Researcher: The binder is a nanobody of 115 residues, and the target is UPF0250 protein EOO69_08505. Both chains are numbered sequentially.

Target sequence: MTDHNAQTLANTLAANNSVENPPLNEELWQFPMDYPIKLIGLAVPELRSEIEAILLKHFPDFDVNSIEVHPSSKGTYHSVRAHLRFENIEQVHALYADLKACEHIKTAL

Starting design: EVQLVESGGGLVQAGESLRLSCAASGSTSDIYLSGWYRQPPGKQREGVAAIILESFIQYAESVKGRFAISKANAKNTVYLQMNSLRPEDTAVYYCKVRTSSGSYWGQGTQVTVSS

Structure prediction before any mutation:
């Protein structure tokens, strides 16, 4: 029954269908999920306050006093560490977008 | 908008290793989740390994210590190193990524492990 042309047509119909197949179970991550994030950024006075603002935007109850800041061996960068609790994957994406847009943050781990 | 091409599957003996590759092309700049999933014969697709935020990695319990996921961001490529393969690892392996515009799947690559 199924041949190459039938498979190609099925793929085309699925692309045009407003009702998608149910998503497969994908959670290697189970939310809510605790995540010890590490942010590497330039050692400038604004770094901590910029990170605090981003974290509070996404986590309104976040305790900014729990943030740990560790200088790099040469002092050019700081490692800013925080413990986050993600509720879903879309929250992870939204946070990553804001961190990526921050000019002083070089890496989010 | 993202196309994924898996490679590296094949037929191997139990105890051997394979390395799967997943090359991403298209609108790849905001991929934030990359992973490998597999569908064993007659079973539902299941998660194998995934990576988020560059370094947050999870593995299915059945593959911990044997499989390793990694990324080469300069190549837009995700790898799955599969060591100590067992017949029960036989499956079609799929690559998946998530971006701001949605989730994308590859067409799959067959891995067959004979005893």
């Amino acid at each position: 029954m199924t041949d190459h042309n039938a498979q190609t047509l099925a793929n085309t119909l699925a692309a045009n269908n407003s009702v998608e197949n149910p998503p497969l179970n994908e959670e290697l991550w189970q939310f809510p999920m605790d995540y010890p994030i590490k942010l590497i950024g330039l050692a400038v006075p604004e770094l901590r306050s910029e990170i605090e603002a981003i974290l509070l935007k996404h986590f309104p109850d976040f305790d900014v006093n729990s943030i740990e800041v560790h200088p790099s061996s040469k002092g050019t960068y700081h490692s800013v560490r925080a413990h986050l609790r993600f509720e879903n994957i879309e929250q992870v994406h939204a946070l990553y977008a804001d961190l990526k847009a921050c000019e002083h943050i070089k890496t989010a781990l | 908008e993202v196309q994924l091409v898996e490679s590296g599957g094949g037929l191997v003996q139990a105890g051997e290793s394979l390395r799967l590759s997943c090359a991403a092309s298209g609108s790849t700049s905001d991929i934030y989740l990359s992973g490998w999933y597999r569908q064993p014969p007659g079973k539902q697709r299941e998660g194998v390994a995934a990576i988020i935020l560059e370094s947050f990695i999870q593995y299915a319990e059945s593959v911990k210590g044997r499989f390793a996921i990694s990324k080469a961001n300069a190549k837009n490529t995700v790898y799955l190193q599969m060591n100590s393969l067992r017949p029960e690892d036989t499956a079609v392996y799929y690559c998946k990524v998530r971006t701001s515009s949605g989730s994308y799947w590859g067409q799959g690559t067959q891995v067959t492990v004979s005893s």

How does the starting design sit?

Modeller: All three CDRs face one patch of the target: the loop around W29, the strand from M33 to I37, and the helix carrying I89, V92, H93, Y96 and K100. In CDR1, the binder's Y32 lies against target H93, L33 covers W29 and I89, and the backbone of S29 hydrogen-bonds to K100. In CDR2, A50, I52, F56 and Q58 gather around W29, with I52 also reaching I89 and V92, while L53 meets Y35 and Y96. In CDR3, K96 forms a salt bridge with target E26. All of this is computed: the poses come from a structure prediction model, the outcomes from its scoring of the interface, and no experiment has confirmed either.

Researcher: Take I52L first, in the middle of CDR2. Should I expect it to leave predicted binding to the target intact, or change it?

Modeller: Leave it roughly intact, so I52 stays. L52 still covers W29 and V92 but loses I89, and Q58 lets go of L28. One similar-sized aliphatic replaces another, which probably explains the small effect.

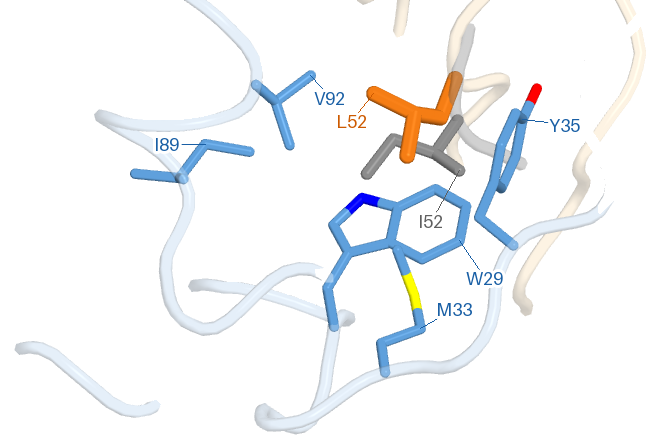
I52L, with the old side chain in gray, the new one in orange and target residues W29, M33, Y35, I89 and V92 in blue. Here and below, any dashes link polar atoms that lie close in one sampled model; a bond that most other predictions lack is treated as absent in the text.

Researcher: Next is F56W, further along CDR2. Would this variant be predicted to bind the target less well than the best design so far?

Modeller: No, about as well, and F56 is kept. The binder shifts a little, yet W56 meets the same three target residues as F56 did: W29, M33 and Y35. Both side chains are large and aromatic, so the new one can plausibly do the same job.

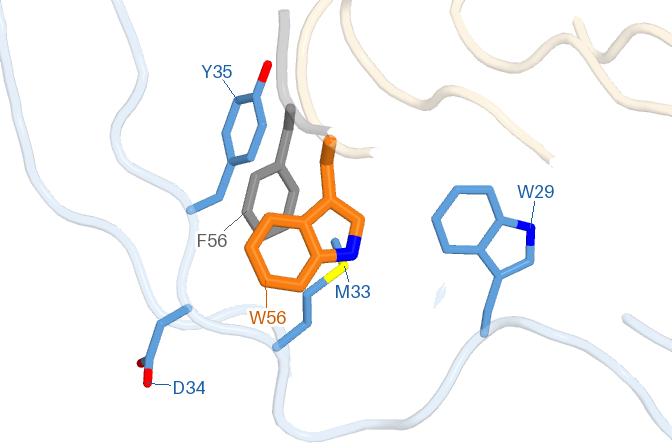
F56W beside target residues W29, M33, D34 and Y35.

Researcher: In CDR1, Y32D puts a small acid where an aromatic ring lies on H93. Is predicted binding gained or reduced?

Modeller: Reduced, so Y32 stays. The model no longer settles on a placement for the binder, which leaves no new contacts to read. A likely reason is that aspartate has no ring to lay against target H93.

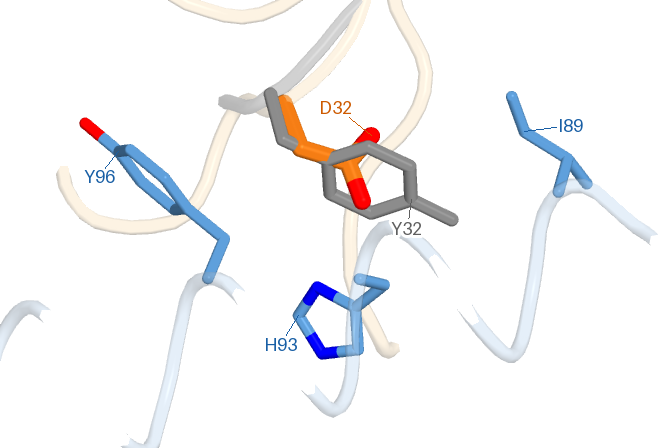
Y32D, laid onto the earlier design's pose, near target residues I89, H93 and Y96.

Researcher: Now a pair, D30L/F56V, one replacement in CDR1 and one in CDR2. Should I expect it to leave predicted binding intact, or change it?

Modeller: Leave it about the same; neither replacement is carried forward. The binder shifts. L30 gains target Y96, where D30 had no steady partner, but the smaller V56 keeps only Y35, losing W29 and M33. Elsewhere A50 reaches L28, the backbone of E54 hydrogen-bonds to Y35, and Q58 leaves W29. Gains and losses may simply offset each other, and the pair can't be separated.

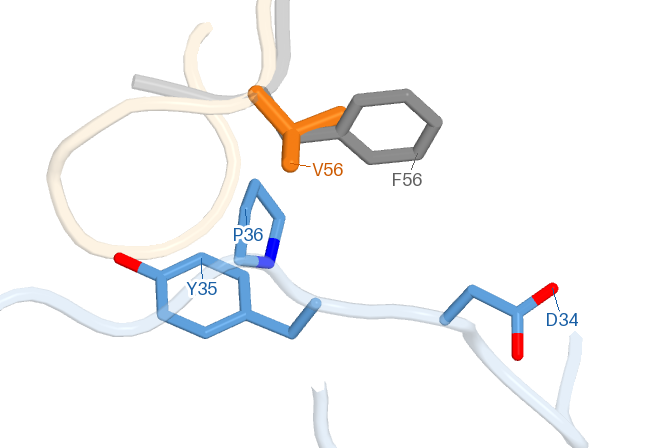
F56V, with the old binder laid onto the new pose, near target residues D34, Y35 and P36.

Researcher: A50Y swaps a very small CDR2 residue, one that touches W29, for a large one. Would this variant be predicted to bind less well than the best design so far?

Modeller: Yes, less well, and A50 remains. The prediction gives no dependable placement for Y50. Alanine fits closely against target W29, so the likely problem is bulk.

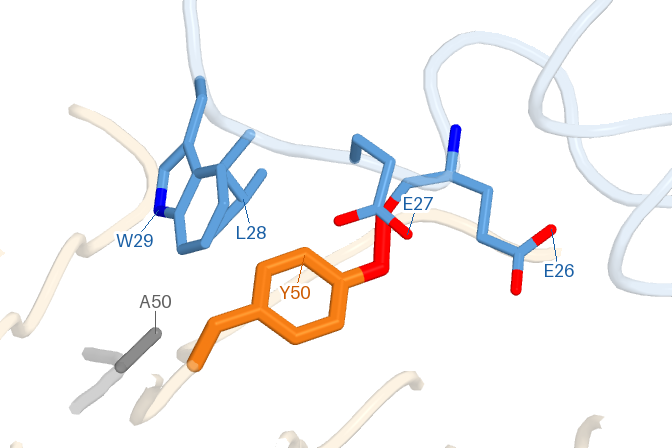
A50Y near target residues E26, E27, L28 and W29.

Researcher: Back to CDR1 with Y32M, which is greasy and flexible rather than charged. Is predicted binding gained or reduced?

Modeller: Reduced; Y32 stays again. Here too the model can't place the binder reliably. Methionine is nonpolar but not aromatic, so what target H93 favors in this prediction seems to be more than greasiness.

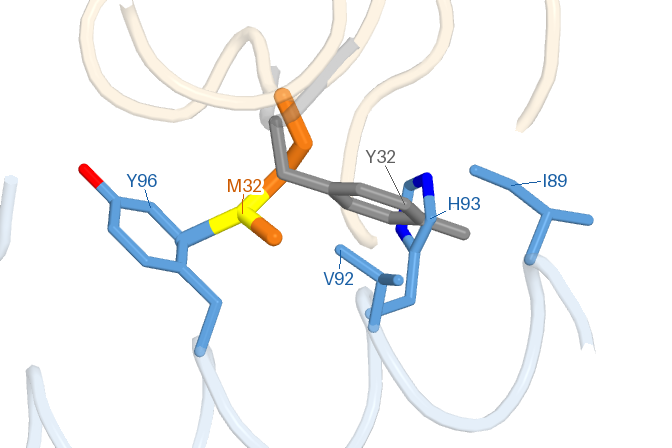
Y32M near target residues I89, V92, H93 and Y96.

Researcher: In CDR3, R98Y replaces a long charged side chain that only grazes I89. Should I expect it to leave predicted binding intact, or change it?

Modeller: Change it, for the better, so R98Y is carried forward. With a shift in pose, Y98 lies against target W29 and H93. Y32 now also hydrogen-bonds to H93, L33 reaches V92 and Y37 reaches L28, while Q58 gives up L28. An aromatic ring probably suits W29 and H93 better than a charged chain does.

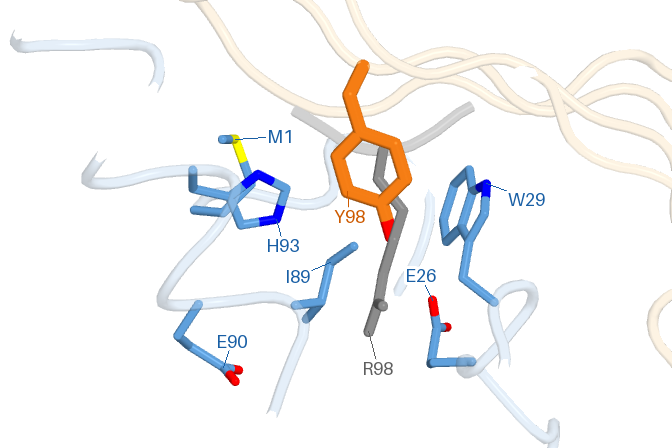
R98Y near target residues M1, E26, W29, I89, E90 and H93.

Researcher: On that background, Y32E/L33A changes two neighbors in CDR1. Y32 holds H93 and Y96; L33 covers W29, I89 and V92. Would this variant be predicted to bind less well than the best design so far?

Modeller: Yes, far less well, and both original residues stay. No trustworthy placement remains. The pair swaps a ring for a charge and a leucine for a much smaller side chain, so both losses may matter, but the variant can't apportion them.

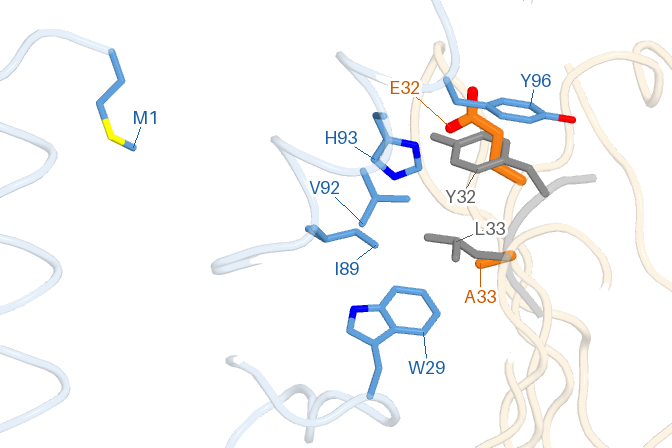
Y32E/L33A near target residues M1, W29, I89, V92, H93 and Y96.

Researcher: D30E/S34Y is also in CDR1, one replacement keeping its charge and the other adding a ring. Is predicted binding gained or reduced?

Modeller: Reduced; D30 and S34 are kept. E30 still grazes target Y96 but not K100, and Y34 finds no steady partner. As the pose shifts, L33 loses I89 and V92, and Y37 loses L28. The backbone of S29 bonding to K100, Y32 reaching V92 and Q58 reaching L28 don't make up for it. The loss of L33's greasy contacts may be the main cost.

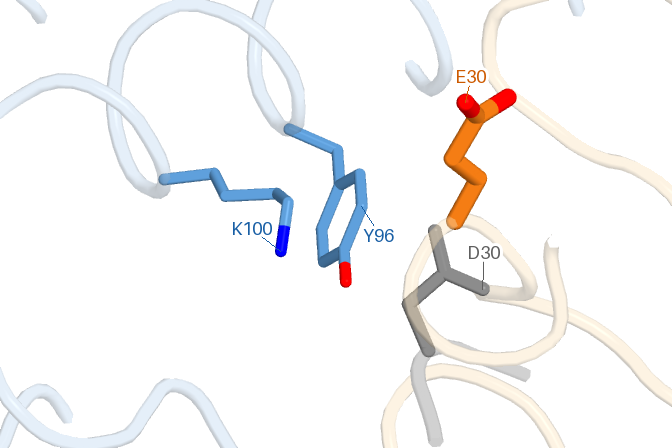
D30E near target residues Y96 and K100.

Researcher: S55Y, in CDR2, puts a large side chain where a serine just brushes L109. Should I expect it to leave predicted binding intact, or change it?

Modeller: Leave it about the same, so S55 stays. Y55 does gain contacts: its side chain hydrogen-bonds to the backbone of target P36 and lies against L109. Why these add nothing to the prediction isn't clear from the contacts.

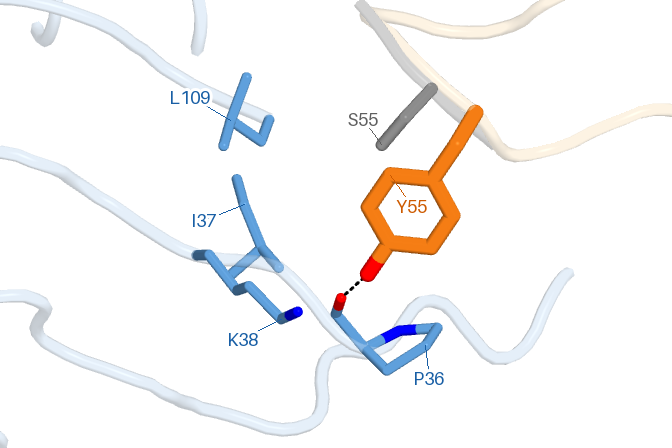
S55Y near target residues P36, I37, K38 and L109.

Researcher: Q58L/Y98W pairs CDR2 with CDR3. Q58 hydrogen-bonds to the backbone of Q30, and Y98 sits on W29 and H93. Would this variant be predicted to bind less well than the best design so far?

Modeller: Yes, less well; Q58 and Y98 both stay. W98 keeps W29 and H93, while L58 covers W29 but loses the bond to Q30, as a nonpolar side chain must. Y32 gains V92, and Y37 gains a hydrogen bond to W29. The lost bond is one plausible cost, though the pair doesn't prove it.

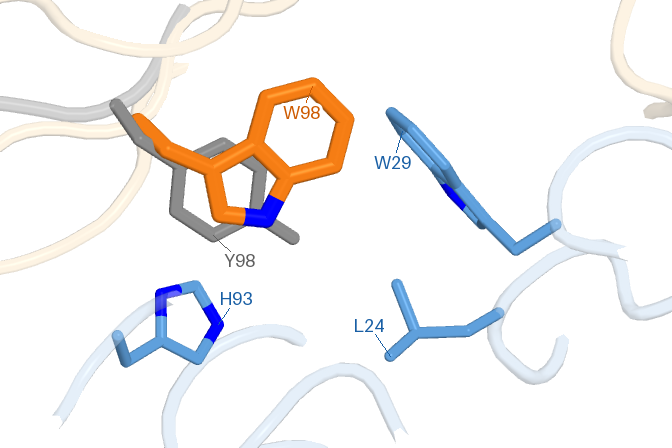
Y98W, with the old binder laid onto the new pose, near target residues L24, W29 and H93.

Researcher: Y104W is late in CDR3, at a residue with no steady target contact. Is predicted binding gained or reduced?

Modeller: Reduced, and Y104 is kept. W104 has no steady contact either. The backbone of D30 gains a hydrogen bond to target Y96, while R45 loses L24. Those changes are too small to explain the drop.

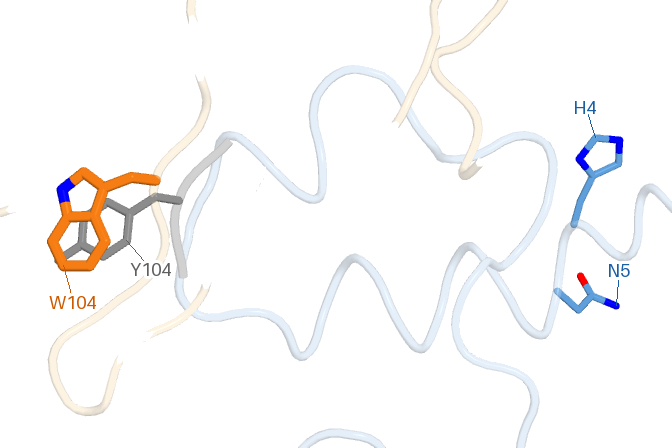
Y104W near target residues H4 and N5.

Researcher: L33R, in CDR1, puts a positive charge where leucine meets W29, I89 and V92. Should I expect it to leave predicted binding intact, or change it?

Modeller: Change it, much for the worse, so L33 stays. The model loses any clear placement for the binder. The likely reason is that a charged side chain is a poor match for that greasy group of target residues.

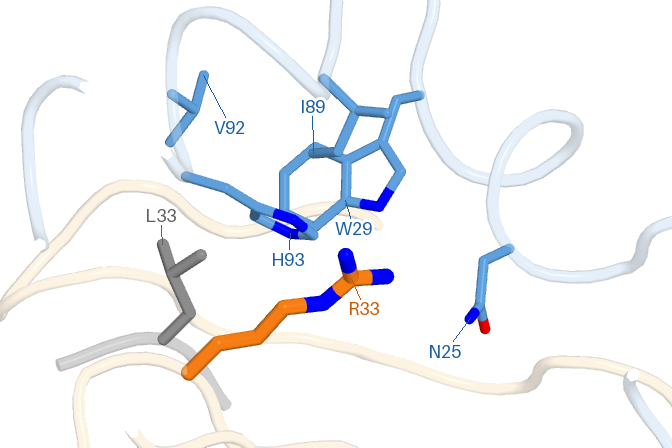
L33R near target residues N25, W29, I89, V92 and H93.

Researcher: L53F/F56L moves the aromatic ring within CDR2. L53 touches Y35, I37, A108 and L109; F56 touches M33, Y35 and P36. Would this variant be predicted to bind less well than the best design so far?

Modeller: No, it would bind far better, and both replacements are carried forward. F53 keeps all of L53's partners and adds F86 and V92. L56 keeps M33 and Y35 and trades P36 for F86. In the shifted pose D30 reaches K100 and its backbone bonds to Y96, and Y32 reaches V92. L33 gives up I89 and V92, and Y37 gives up L28. A larger ring at 53 probably fills this greasy surface better, but the credit belongs to the pair.

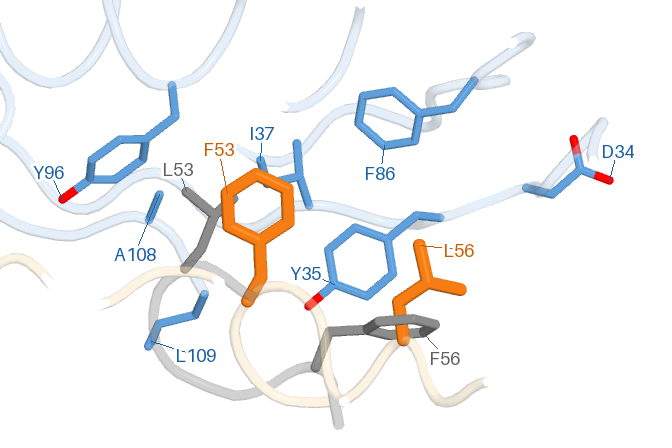
L53F/F56L near target residues D34, Y35, I37, F86, Y96, A108 and L109.

Researcher: On that new background, Y32Q/Y104M joins CDR1 and CDR3. Is predicted binding gained or reduced?

Modeller: Reduced, by a lot; Y32 and Y104 stay. Q32 still hydrogen-bonds to target H93 and touches H93 and Y96, but loses V92. M104 drops a faint contact with H4. D30 also loses Y96 and K100, while the backbone of S29 bonds to K100 and F53 reaches Y96. Polarity alone, without the ring, seems a poor substitute at 32, though the replacements came together.

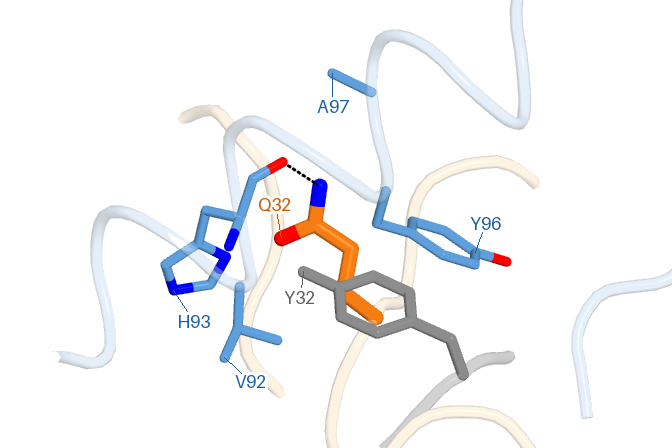
Y32Q near target residues V92, H93, Y96 and A97.

Researcher: L33Q tests a polar side chain of similar size where leucine covers W29. Should I expect it to leave predicted binding intact, or change it?

Modeller: Change it, much for the worse, and L33 stays. Q33 only skims W29 and I89. The pose shifts: D30 loses a hydrogen bond to Y96, F53 swaps F86 for Y96, the backbone of E54 releases Y35, and L56 picks up W29. A polar amide probably suits target W29 less well than leucine does.

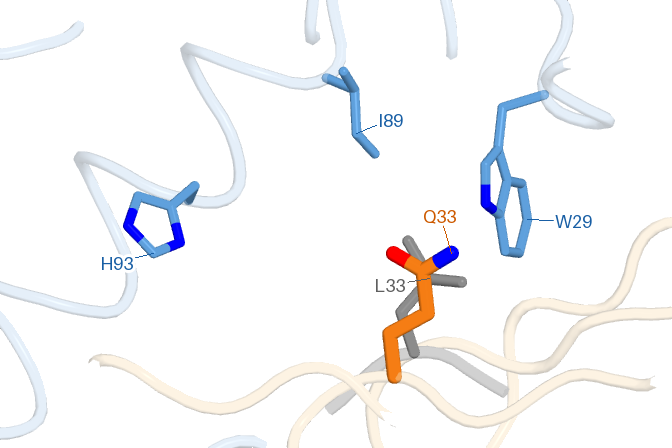
L33Q near target residues W29, I89 and H93.

Researcher: L56I, in CDR2, is as conservative as a replacement gets. Would this variant be predicted to bind less well than the best design so far?

Modeller: Yes, far less well, so L56 is kept. I56 holds M33 and Y35 but loses F86. F53 also swaps F86 for Y96, Y32 loses V92, and the backbone of E54 releases Y35. Both side chains are equally greasy, so the difference in shape is the likelier cause.

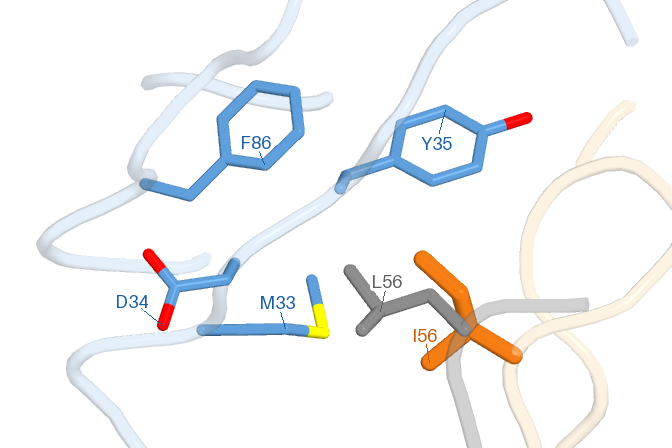
L56I near target residues M33, D34, Y35 and F86.

Researcher: S100D/S103N changes two CDR3 serines. S100 touches Y96 and K100; S103 touches nothing steadily. Is predicted binding gained or reduced?

Modeller: Reduced, again by a lot; both serines stay. D100 keeps target Y96 but loses K100, despite the opposite charges. N103 remains without a partner. D30 also loses K100 and its backbone bond to Y96, and F53 loses L109. The contacts show a disturbed interface but not why it is disturbed.

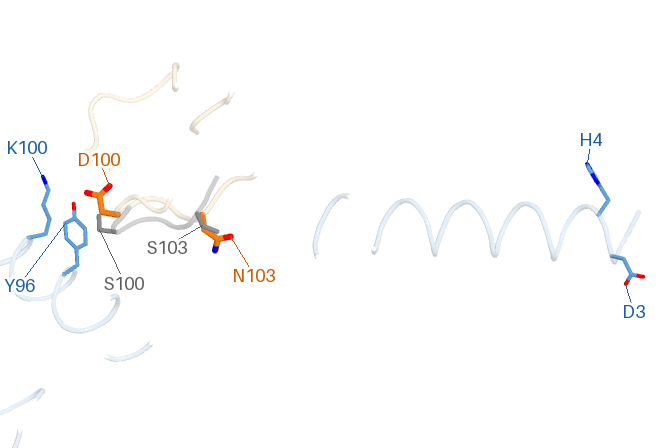
S100D/S103N near target residues D3, H4, Y96 and K100.

Researcher: Y32W/L33I keeps a ring at 32 and a greasy side chain at 33, both in CDR1. Should I expect it to leave predicted binding intact, or change it?

Modeller: Change it, much for the worse, so neither replacement is kept. W32 still covers V92, H93 and Y96 but loses the hydrogen bond to H93, and I33 still covers W29. D30 loses its bond to Y96 and its contact with K100, and F53 trades L109 for Y96. The missing bond at 32 may contribute, but the pair hides each share.

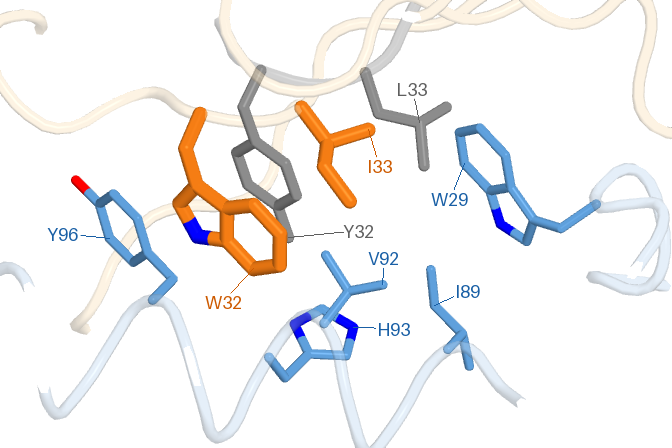
Y32W/L33I near target residues W29, I89, V92, H93 and Y96.

Researcher: Which design is the overall best?

Modeller: The one carrying R98Y/L53F/F56L, predicted to bind far better than the starting design.

Final design: EVQLVESGGGLVQAGESLRLSCAASGSTSDIYLSGWYRQPPGKQREGVAAIIFESLIQYAESVKGRFAISKANAKNTVYLQMNSLRPEDTAVYYCKVYTSSGSYWGQGTQVTVSS

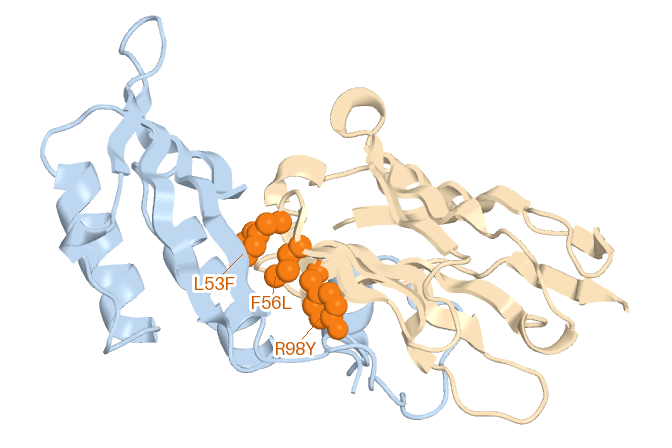
The whole final complex, with the target in pale blue, the binder in pale orange and the side chains that differ from the start as orange spheres.

Researcher: So what does this target want from a binder?

Modeller: The predictions favor a greasy center with a few polar anchors around it. At 53, they favor phenylalanine over the target's Y35, I37, F86, V92, A108 and L109, paired with leucine at 56 on M33, Y35 and F86. Those two arrived together, so their shares are unknown. Position 56 tolerates tryptophan in the starting design, but isoleucine is costly once F53 is present.

In CDR1, they favor tyrosine at 32, which offers both a ring and a hydrogen bond to H93. Acids, methionine, glutamine and tryptophan all do worse, though only aspartate and methionine are tested alone. Leucine at 33 belongs on W29; arginine and glutamine each fail there alone. D30 is worth keeping for its salt bridge with K100 in the final design, although its own replacements never come singly.

Around W29, they favor a small residue at 50 and an aliphatic one at 52, where isoleucine and leucine look equivalent. Q58 bonds to the backbone of Q30 and is best left alone, with some doubt, since it is only tested in a pair. In CDR3, tyrosine at 98 beats arginine. Y104 is also better kept, as is the serine pair at 100 and 103, for reasons the contacts don't show.

What to avoid is charge or polarity at 33, bulk at 50, and the assumption that an added contact means better predicted binding: S55Y gains a hydrogen bond and no advantage.